Fitting an antibody to an acidic face of a DUF302 domain-containing protein

A protein surface crowded with carboxylates is awkward to bind. Aspartate and glutamate hold water tightly, and covering them costs energy unless the binder supplies polar partners in the right places. Such was the site on this target, a DUF302 domain-containing protein from unclassified Gammaproteobacteria, where acidic helices, strands and loops were interspersed with small nonpolar patches. All structures and binding outcomes here were computed, not measured, and may be mistaken.

Target sequence: MLFCLLPNSVLAENIDAQFKPLKTGGAWVYSVKAEFDDVKDSVVEAIESRGMVISYVSHAESMLARTASTIGGKVVYSDAEVLLFCKANLAHRLVEANPHNLVLCPYAMSVYALADEPARIYVGIRAPQTKVAEYRAVHDLLVGVIVEALAEQ

Starting antibody Fv: VH: QVQLVQSGAEVKKPGASVKVSCRASGYTFNFYAISWVRQAPGQGLEWMGWIEQHSGKTDYSQKLQGRVTMTTDTSTNTVYMELRTLQSDDTAVYYCARASYRTGPGGPYITISVWGQGTTVTVSS VL: DVVMTQSPLSLPVTLGQPASISCRSSQSLLNSAGIILLNWFQQGPGQSPRRLIYKLSYRSSGVPDRFSGSGSGTDFTLKISRVEAEDVGVYYCMQSLGARTTFGGGTKVEIK

Backbone model:
């Protein structure tokens, strides 16, 4: 039985052209209409299929939400998680170039929805660190994860 | 494809215990919870409890507290629900369902989405 | 625990006609983020439940747009705009405010 093989490079090029980030406040932010768990599943799969392990899921945004009414703040998110992970070879290149680049690892990828639009899911990363040449490969990896995850929606 | 597959039907006598398994596939097991819900013949859905896979944290319904234990086996992506001291009114179909325990902006809440096929447990003398 | 009350218990319907199912909660399901944590499930004969609606009015993936949810903090409605044969079964509302969920008693939809 002969398998019909589609070229992966054609799919990747079309997907990249379809997704453009909002670049705001030191962040690149992508979005899609979907369910939160579906986007989270796709982001996790895109990370893990690249041989990375998610070392921690941060709920730091939850403290802001839990305390908003007490301190006069606004509840902003309906759902928010931050995934922390690294790619070992890229992390070694960063810190070998300059040991003070440790601040750039682990990588953070946020998955969230705003309280007033829970069916639009955002995936965000920091804007590229242009003063650190070794970070370009990290940023390209992170964009690849996001584009793959959103294309599954 | 997210999928939950449960163990087969069981027939038990009053006073016995039952342990139902729920094997998960198609997603990262440790990032979710499993909720258990039962349905007696001709009746509605009754929530039993949930277990969060990464932490082992559980919460059980007040009615079943002390008789139910939920455990997880991350090596096989399987959750177990054990109900002890069975009585005839425990006769039901037992479902597992994928859940998220969220501690998000409005406080904690649970989602329930994908369900297993159900396990019939019959308790009769 | 939050009590969920559904009506009617049985709803005979005519194919192609609208149907409406009501659900009431013993307390508000509105959280501090302004989200109403009310869900609807459908259970066909001999089948497992499936989720139709979450967060009051959002359809789950693959759910036809003839299903819509609406309501307030304590009074909720599931509407089927044009009933099809595949819509027979029992419908449940479920509150998911907090760590503990509770279901309504169910509404059986059957074709006249």
């Amino acid at each position: 039985m002969l398998f019909c093989l589609l070229p992966n490079s054609v799919l990747a090029e079309n997907i990249d052209a379809q997704f453009k980030p909002l670049k705001t406040g030191g962040a690149w932010v992508y979005s899609v209409k979907a369910e939160f768990d579906d986007v989270k599943d796709s982001v996790v799969e895109a990370i893990e299929s690249r041989g990375m392990v998610i070392s921690y899921v941060s709920h730091a945004e939850s403290m802001l939400a839990r305390t908003a009414s007490t301190i006069g703040g606004k509840v902003v998110y309906s759902d928010a998680e931050v995934l922390l992970f690294c790619k070992a070879n890229l992390a070694h290149r960063l810190v070998e170039a300059n040991p003070h680049n440790l601040v750039l690892c682990p990588y953070a990828m946020s998955v969230y929805a705003l309280a007033d639009e829970p069916a639009r899911i955002y995936v965000g990363i920091r804007a590229p660190q242009t003063k650190v040449a070794e970070y370009r490969a990290v940023h390209d990896l992170l964009v690849g994860v996001i584009v793959e995850a959103l294309a599954e929606q | 494809q997210v999928q939950l597959v449960q163990s087969g039907a069981e027939v038990k006598k009053p006073g016995a215990s039952v342990k139902v398994s729920c094997r998960a596939s198609g997603y990262t097991f440790n990032f979710y919870a499993i909720s258990w819900v039962r349905q007696a013949p001709g009746q509605g859905l009754e929530w039993m409890g949930w277990i969060e896979q990464h932490s082992g944290k559980t919460d059980y319904s007040q009615k079943l507290q002390g008789r139910v234990t939920m455990t997880t086996d991350t090596s096989t992506n399987t959750v177990y629900m054990e109900l002890r001291t069975l009585q005839s009114d425990d006769t039901a179909v037992y479902y597992c369902a994928r859940a998220s325990y969220r501690t998000g902006p409005g406080g904690p809440y649970i989602t329930i989405s994908v369900w297993g096929q159900g396990t019939t447990v019959t308790v009769s003398s | 625990d939050v009590v969920m009350t559904q009506s009617p218990l049985s709803l005979p319907v005519t194919l192609g006609q609208p149907a409406s199912i009501s659900c009431r909660s013993s307390q508000s399901l509105l959280n501090s983020a302004g989200i109403i944590l009310l869900n609807w499930f459908q259970q066909g004969p001999g089948q497992s439940p499936r989720r139709l609606i979450y967060k009051l009015s959002y359809r789950s993936s693959g759910v036809p747009d003839r299903f819509s949810g609406s309501g307030s903090g304590t009074d909720f409605t599931l509407k089927i705009s044009r009933v099809e044969a595949e819509d027979v079964g029992v419908y449940y509302c479920m509150q998911s405010l907090g760590a503990r969920t509770t279901f309504g008693g169910g509404t059986k939809v059957e074709i006249k």

Numbering runs sequentially along each chain, and antibody residues are labelled heavy or light. In the starting model, heavy CDR-H1 lay against the target helix bearing Asp37, Asp41 and Glu48, while CDR-H3 reached toward target Asp79. The light chain met the target around Glu35, Val75 and Pro118. Each trial was compared with the parent sequence, the best design up to that point.

The first trial was heavy F31R+R102D+P105S. With this variant adopted, the antibody was predicted to bind far more loosely, and it could not be placed reliably on the target. Heavy Phe31 had rested against target Lys40, Val44, Ile54 and Val57, and heavy Pro105 against Val75 and Tyr77. Heavy Arg102 had formed salt bridges with target Asp37 and Asp79. Putting a charge on a greasy patch, an acid among acids or a flexible serine in place of proline could each have hurt, but their effects were not separated.

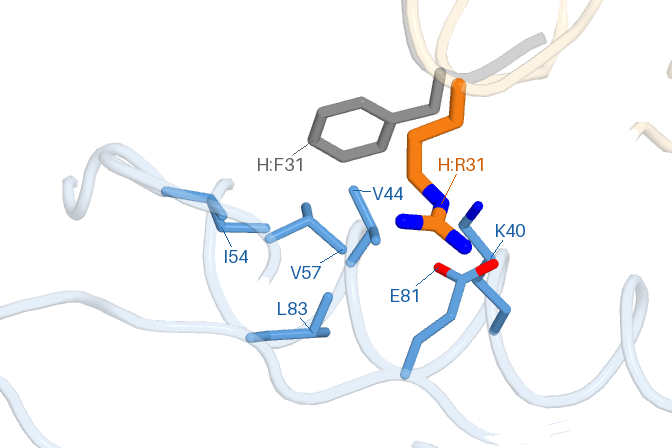
Heavy F31R laid onto the parent's pose near target Lys40, Val44, Ile54 and Val57, with the old side chain gray, the new one orange and target residues blue. These views use one predicted model apiece and draw its polar contacts as dashes; a bond that most other predictions lack is treated as absent in the text.

Against the target, light S61R made for a better predicted binder. This CDR-L2 position kept its backbone hydrogen bond to target Glu35, while the arginine added a salt bridge with Asp38 and a hydrogen bond to Gln153. The longer, positive side chain apparently reached partners that serine could not. The replacement entered the parent sequence.

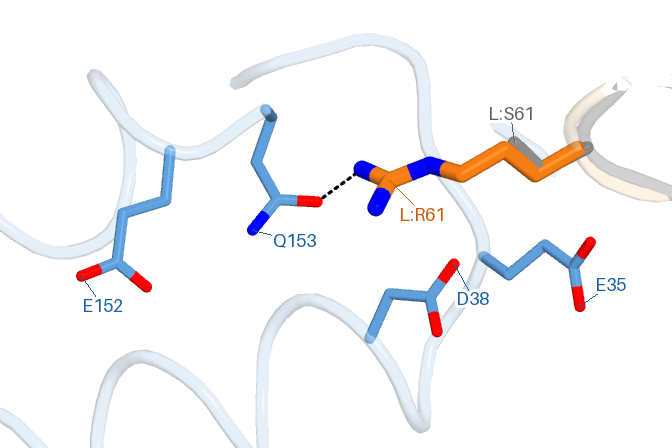
Light S61R with target Glu35, Asp38, Glu152 and Gln153.

Once light Y54M was made, the modelled interaction was severely undermined. Methionine at this framework position lay against target Glu35, just as tyrosine had. Elsewhere, heavy Ser100 lost its hydrogen bond to target Asp37, while heavy Thr103 and Pro105 gained contacts. These shifts did not readily explain so large a loss, though the rigid ring may have supported the neighbouring loops. Tyrosine stayed.

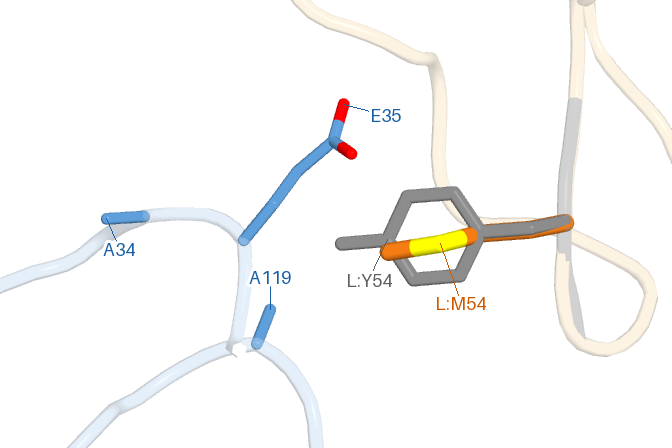
Light Y54M with target Ala34, Glu35 and Ala119.

Heavy T28W gave an antibody expected to hold the target much more loosely. The CDR-H1 threonine had hydrogen-bonded to target Glu48, and with tryptophan no dependable arrangement of the complex emerged. The indole may have been too bulky to fit while serving that carboxylate, and it was discarded.

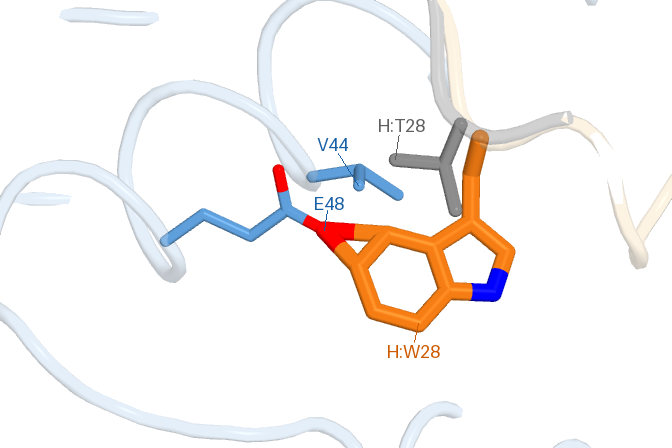
Heavy T28W with target Val44 and Glu48.

At the same position, heavy T28H made for a better binder in the predictions. Histidine preserved the hydrogen bond to target Glu48 and also leaned on Val44, while nearby heavy Tyr32 gained contact with target Lys40. A compact, polar ring seemed able to satisfy the acid and cover nonpolar surface together, where tryptophan had not. The histidine was carried forward.

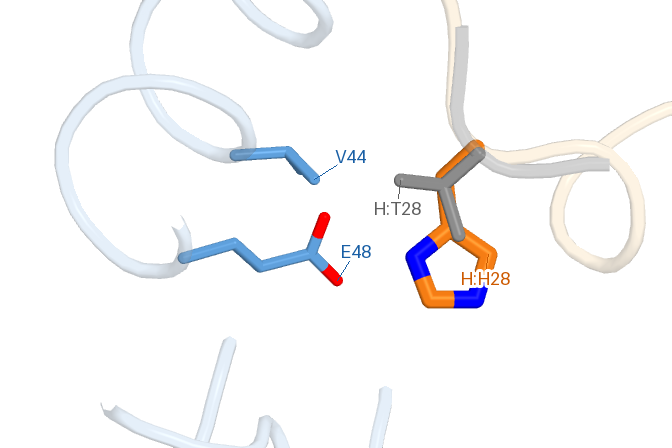
Heavy T28H with target Val44 and Glu48.

With heavy R102K in CDR-H3, the computed interaction was preserved at about the parent's level. Arginine had touched target Phe36 and paired with Asp37 and Asp79. Lysine paired with Asp37 and Glu81 instead, but sat near the like charge of target Lys40, and heavy Phe31 and Tyr32 lost some contact with that residue. Either cation could apparently find partners in this acidic cluster. With nothing gained, arginine remained.

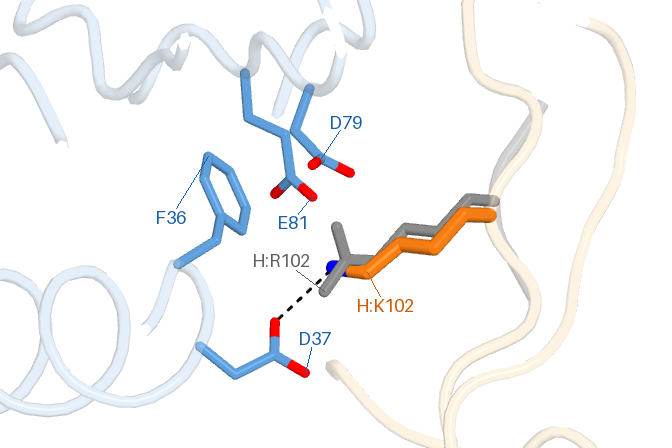
Heavy R102K with target Phe36, Asp37, Asp79 and Glu81.

The heavy Y109R variant was predicted to bind much as before. The CDR-H3 tyrosine's hydrogen bond to target Asp79 gave way to a salt bridge, plus a hydrogen bond to the backbone of Ser78. Heavy Phe31 meanwhile lost a backbone hydrogen bond to target Lys40. Asp79 already had positive partners, so another may have repaid little more than the cost of shedding water. The replacement was not kept.

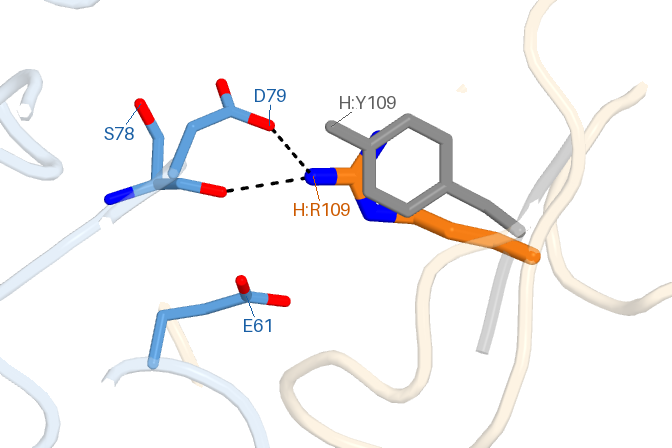
Heavy Y109R with target Glu61, Ser78 and Asp79.

Heavy R98S made for a far worse predicted binder, with no trustworthy binding position. The arginine, at the base of CDR-H3, had formed a salt bridge with target Asp41. Serine was neutral and presumably too short to stand in, and the loop may also have lost support. Arginine was retained.

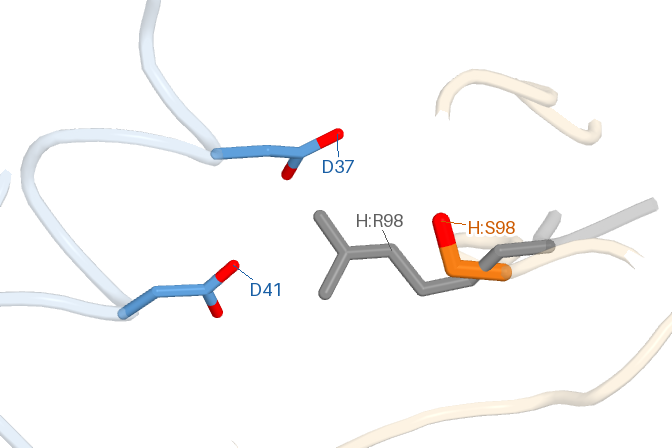
Heavy R98S with target Asp37 and Asp41.

Once heavy T103Y+T111R and light L56V were made together, the modelled interaction was strengthened. In CDR-H3, heavy Thr103 had only grazed target His59, whereas tyrosine lay against Ser62 and Arg66. Heavy Thr111 had scarcely reached target Asp37, whereas arginine formed salt bridges with Asp37 and Asp79. Light position 56 made no lasting target contact in either form. Heavy Arg102 also gave up target Phe36 and gained a salt bridge with Glu61. Longer side chains at underused positions plausibly explained the gain, although no single replacement could be credited. All three joined the parent sequence.

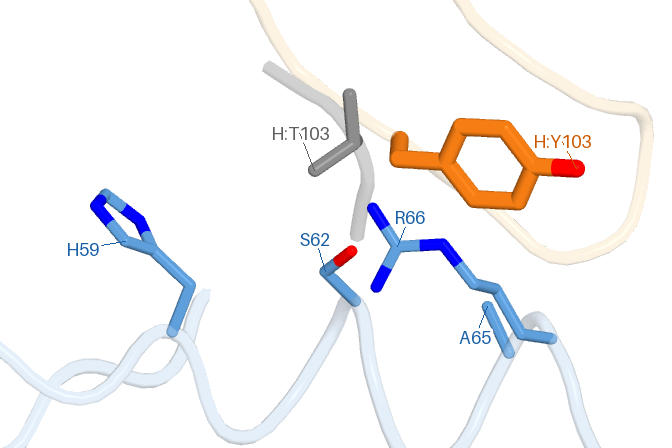
Heavy T103Y with target His59, Ser62, Ala65 and Arg66.

Combining heavy H28T+Y103K with light A33S was predicted to loosen binding greatly, and left the geometry of the complex uncertain. The variant removed the heavy histidine from target Val44 and Glu48, the heavy tyrosine from Ser62 and Arg66, and the light CDR-L1 alanine from Val75. Reverting to threonine undid an earlier gain, and lysine might have been repelled by target Arg66, but the blame could not be apportioned. None was kept.

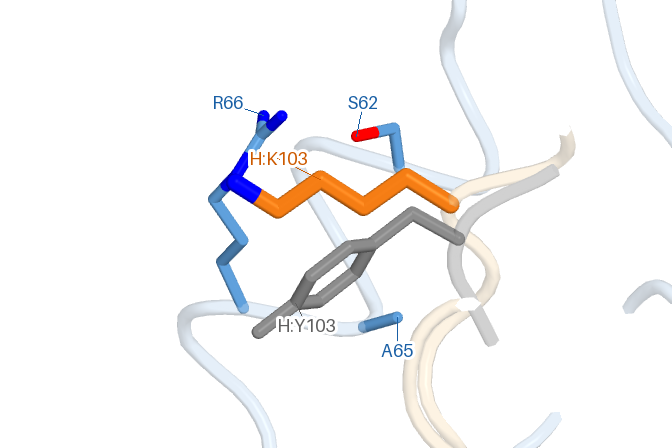
Heavy Y103K laid onto the parent's pose near target Ser62, Ala65 and Arg66.

Against the target, heavy S100D made for a much poorer binder in the calculations. By this stage the CDR-H3 serine only brushed target Asp37. Aspartate brought a negative charge close to both Asp37 and Glu81, and heavy Tyr32 lost its packing against Asp37. Repulsion was the likely cause, illustrating that a position with little contact can still be sensitive to charge. Serine stayed.

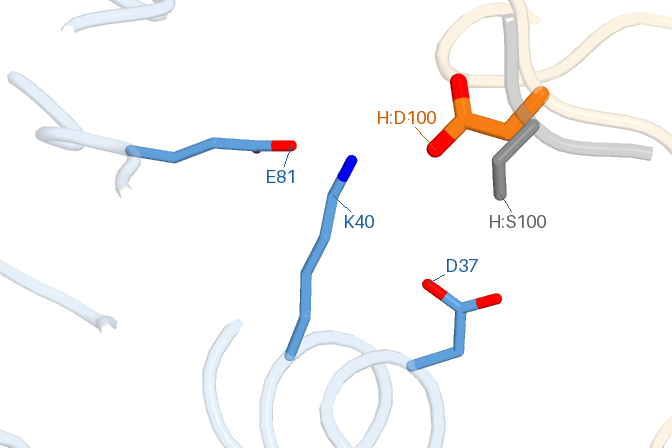
Heavy S100D with target Asp37, Lys40 and Glu81.

With heavy Y32H+R98T and light A33F in place, the predicted interaction was badly undermined, and the antibody had no well-defined placement. Heavy Tyr32 had covered target Asp37 and Asp41 and hydrogen-bonded to the latter, which was also the partner of heavy Arg98. Disturbing both probably left Asp41 poorly served, consistent with R98S, though phenylalanine may also have crowded target Val75. The parent sequence stood.

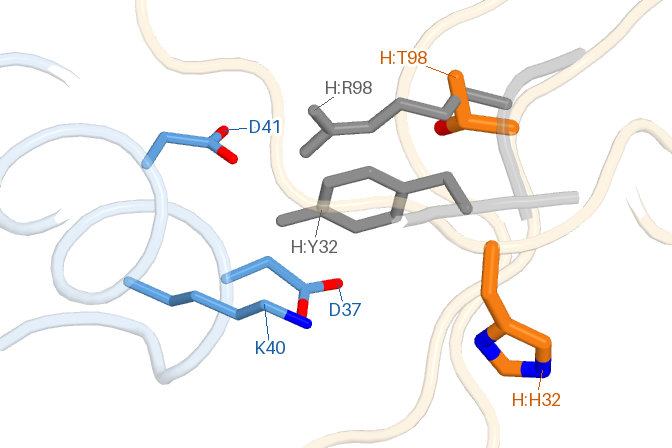
Heavy Y32H+R98T laid onto the parent's pose near target Asp37, Lys40 and Asp41.

The heavy G104R variant was expected to bind far more loosely, and yielded no credible model of the complex. This CDR-H3 glycine had made only faint contact with target Ala65. Despite the acids nearby, there may have been no room for arginine, or the loop may have needed backbone angles that suit glycine. It was not adopted.

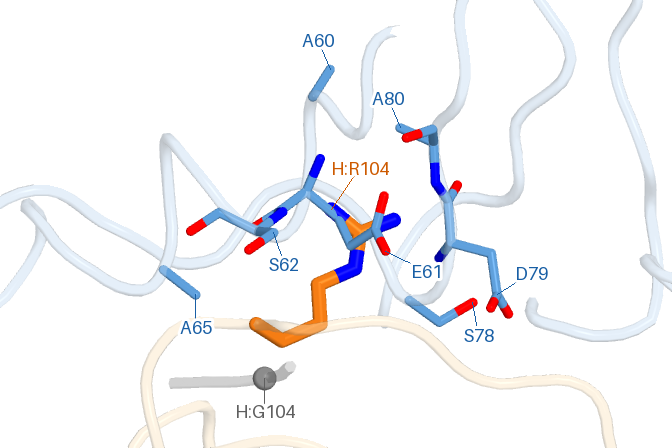
Heavy G104R laid onto the parent's pose near target Glu61, Ser62, Ala65 and Asp79.

Heavy R102N with light A33L+Y58Q made for a far worse predicted binder. Heavy Arg102 had by now paired with target Glu61, Asp79 and Glu81, while asparagine offered only a hydrogen bond to Glu61. In CDR-L2, light Gln58 hardly reached target Pro118 and Ala119, which tyrosine had covered. Light Leu33 extended its contact from target Val75 to Ala65 and Ser78, but the lost charge and aromatic surface presumably outweighed any benefit. The set was dropped.

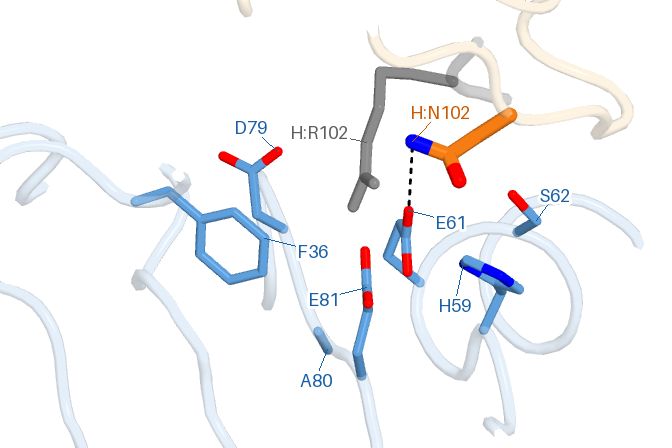
Heavy R102N with target Glu61, Asp79 and Glu81.

The best design overall carried heavy T28H+T103Y+T111R and light L56V+S61R. It was predicted to bind far better than the starting antibody, with a confidently modelled interface.

Final sequence: VH: QVQLVQSGAEVKKPGASVKVSCRASGYHFNFYAISWVRQAPGQGLEWMGWIEQHSGKTDYSQKLQGRVTMTTDTSTNTVYMELRTLQSDDTAVYYCARASYRYGPGGPYIRISVWGQGTTVTVSS VL: DVVMTQSPLSLPVTLGQPASISCRSSQSLLNSAGIILLNWFQQGPGQSPRRLIYKVSYRSRGVPDRFSGSGSGTDFTLKISRVEAEDVGVYYCMQSLGARTTFGGGTKVEIK

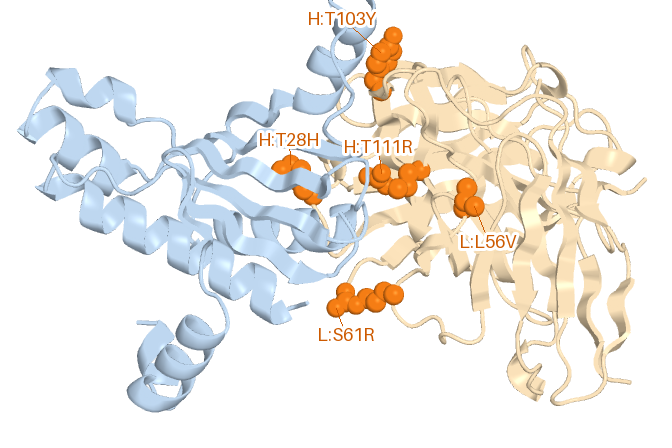
The final complex, with the target pale blue, the antibody pale orange and side chains differing from the start as orange spheres.

For this target, the predictions favored positive side chains that reached particular carboxylates: heavy Arg98 for Asp41, light Arg61 for Asp38, and arginine or lysine at heavy 102 for the acidic cluster. Heavy Arg111, facing Asp37 and Asp79, fitted that pattern, though it arrived with other replacements. Among the rings, they favored a compact polar one at heavy 28 and tyrosine at light 54. The best model also rested on heavy Phe31, Tyr32 and Tyr103 and light Tyr58, whose contributions were not isolated.

The predictions argued against acid at heavy 100, tryptophan at heavy 28, a short neutral residue at heavy 98 and arginine in place of heavy Gly104. Positive charge alone was no guarantee, as heavy Y109R showed; it appeared to help where there was room for it and an acid still in need of a partner.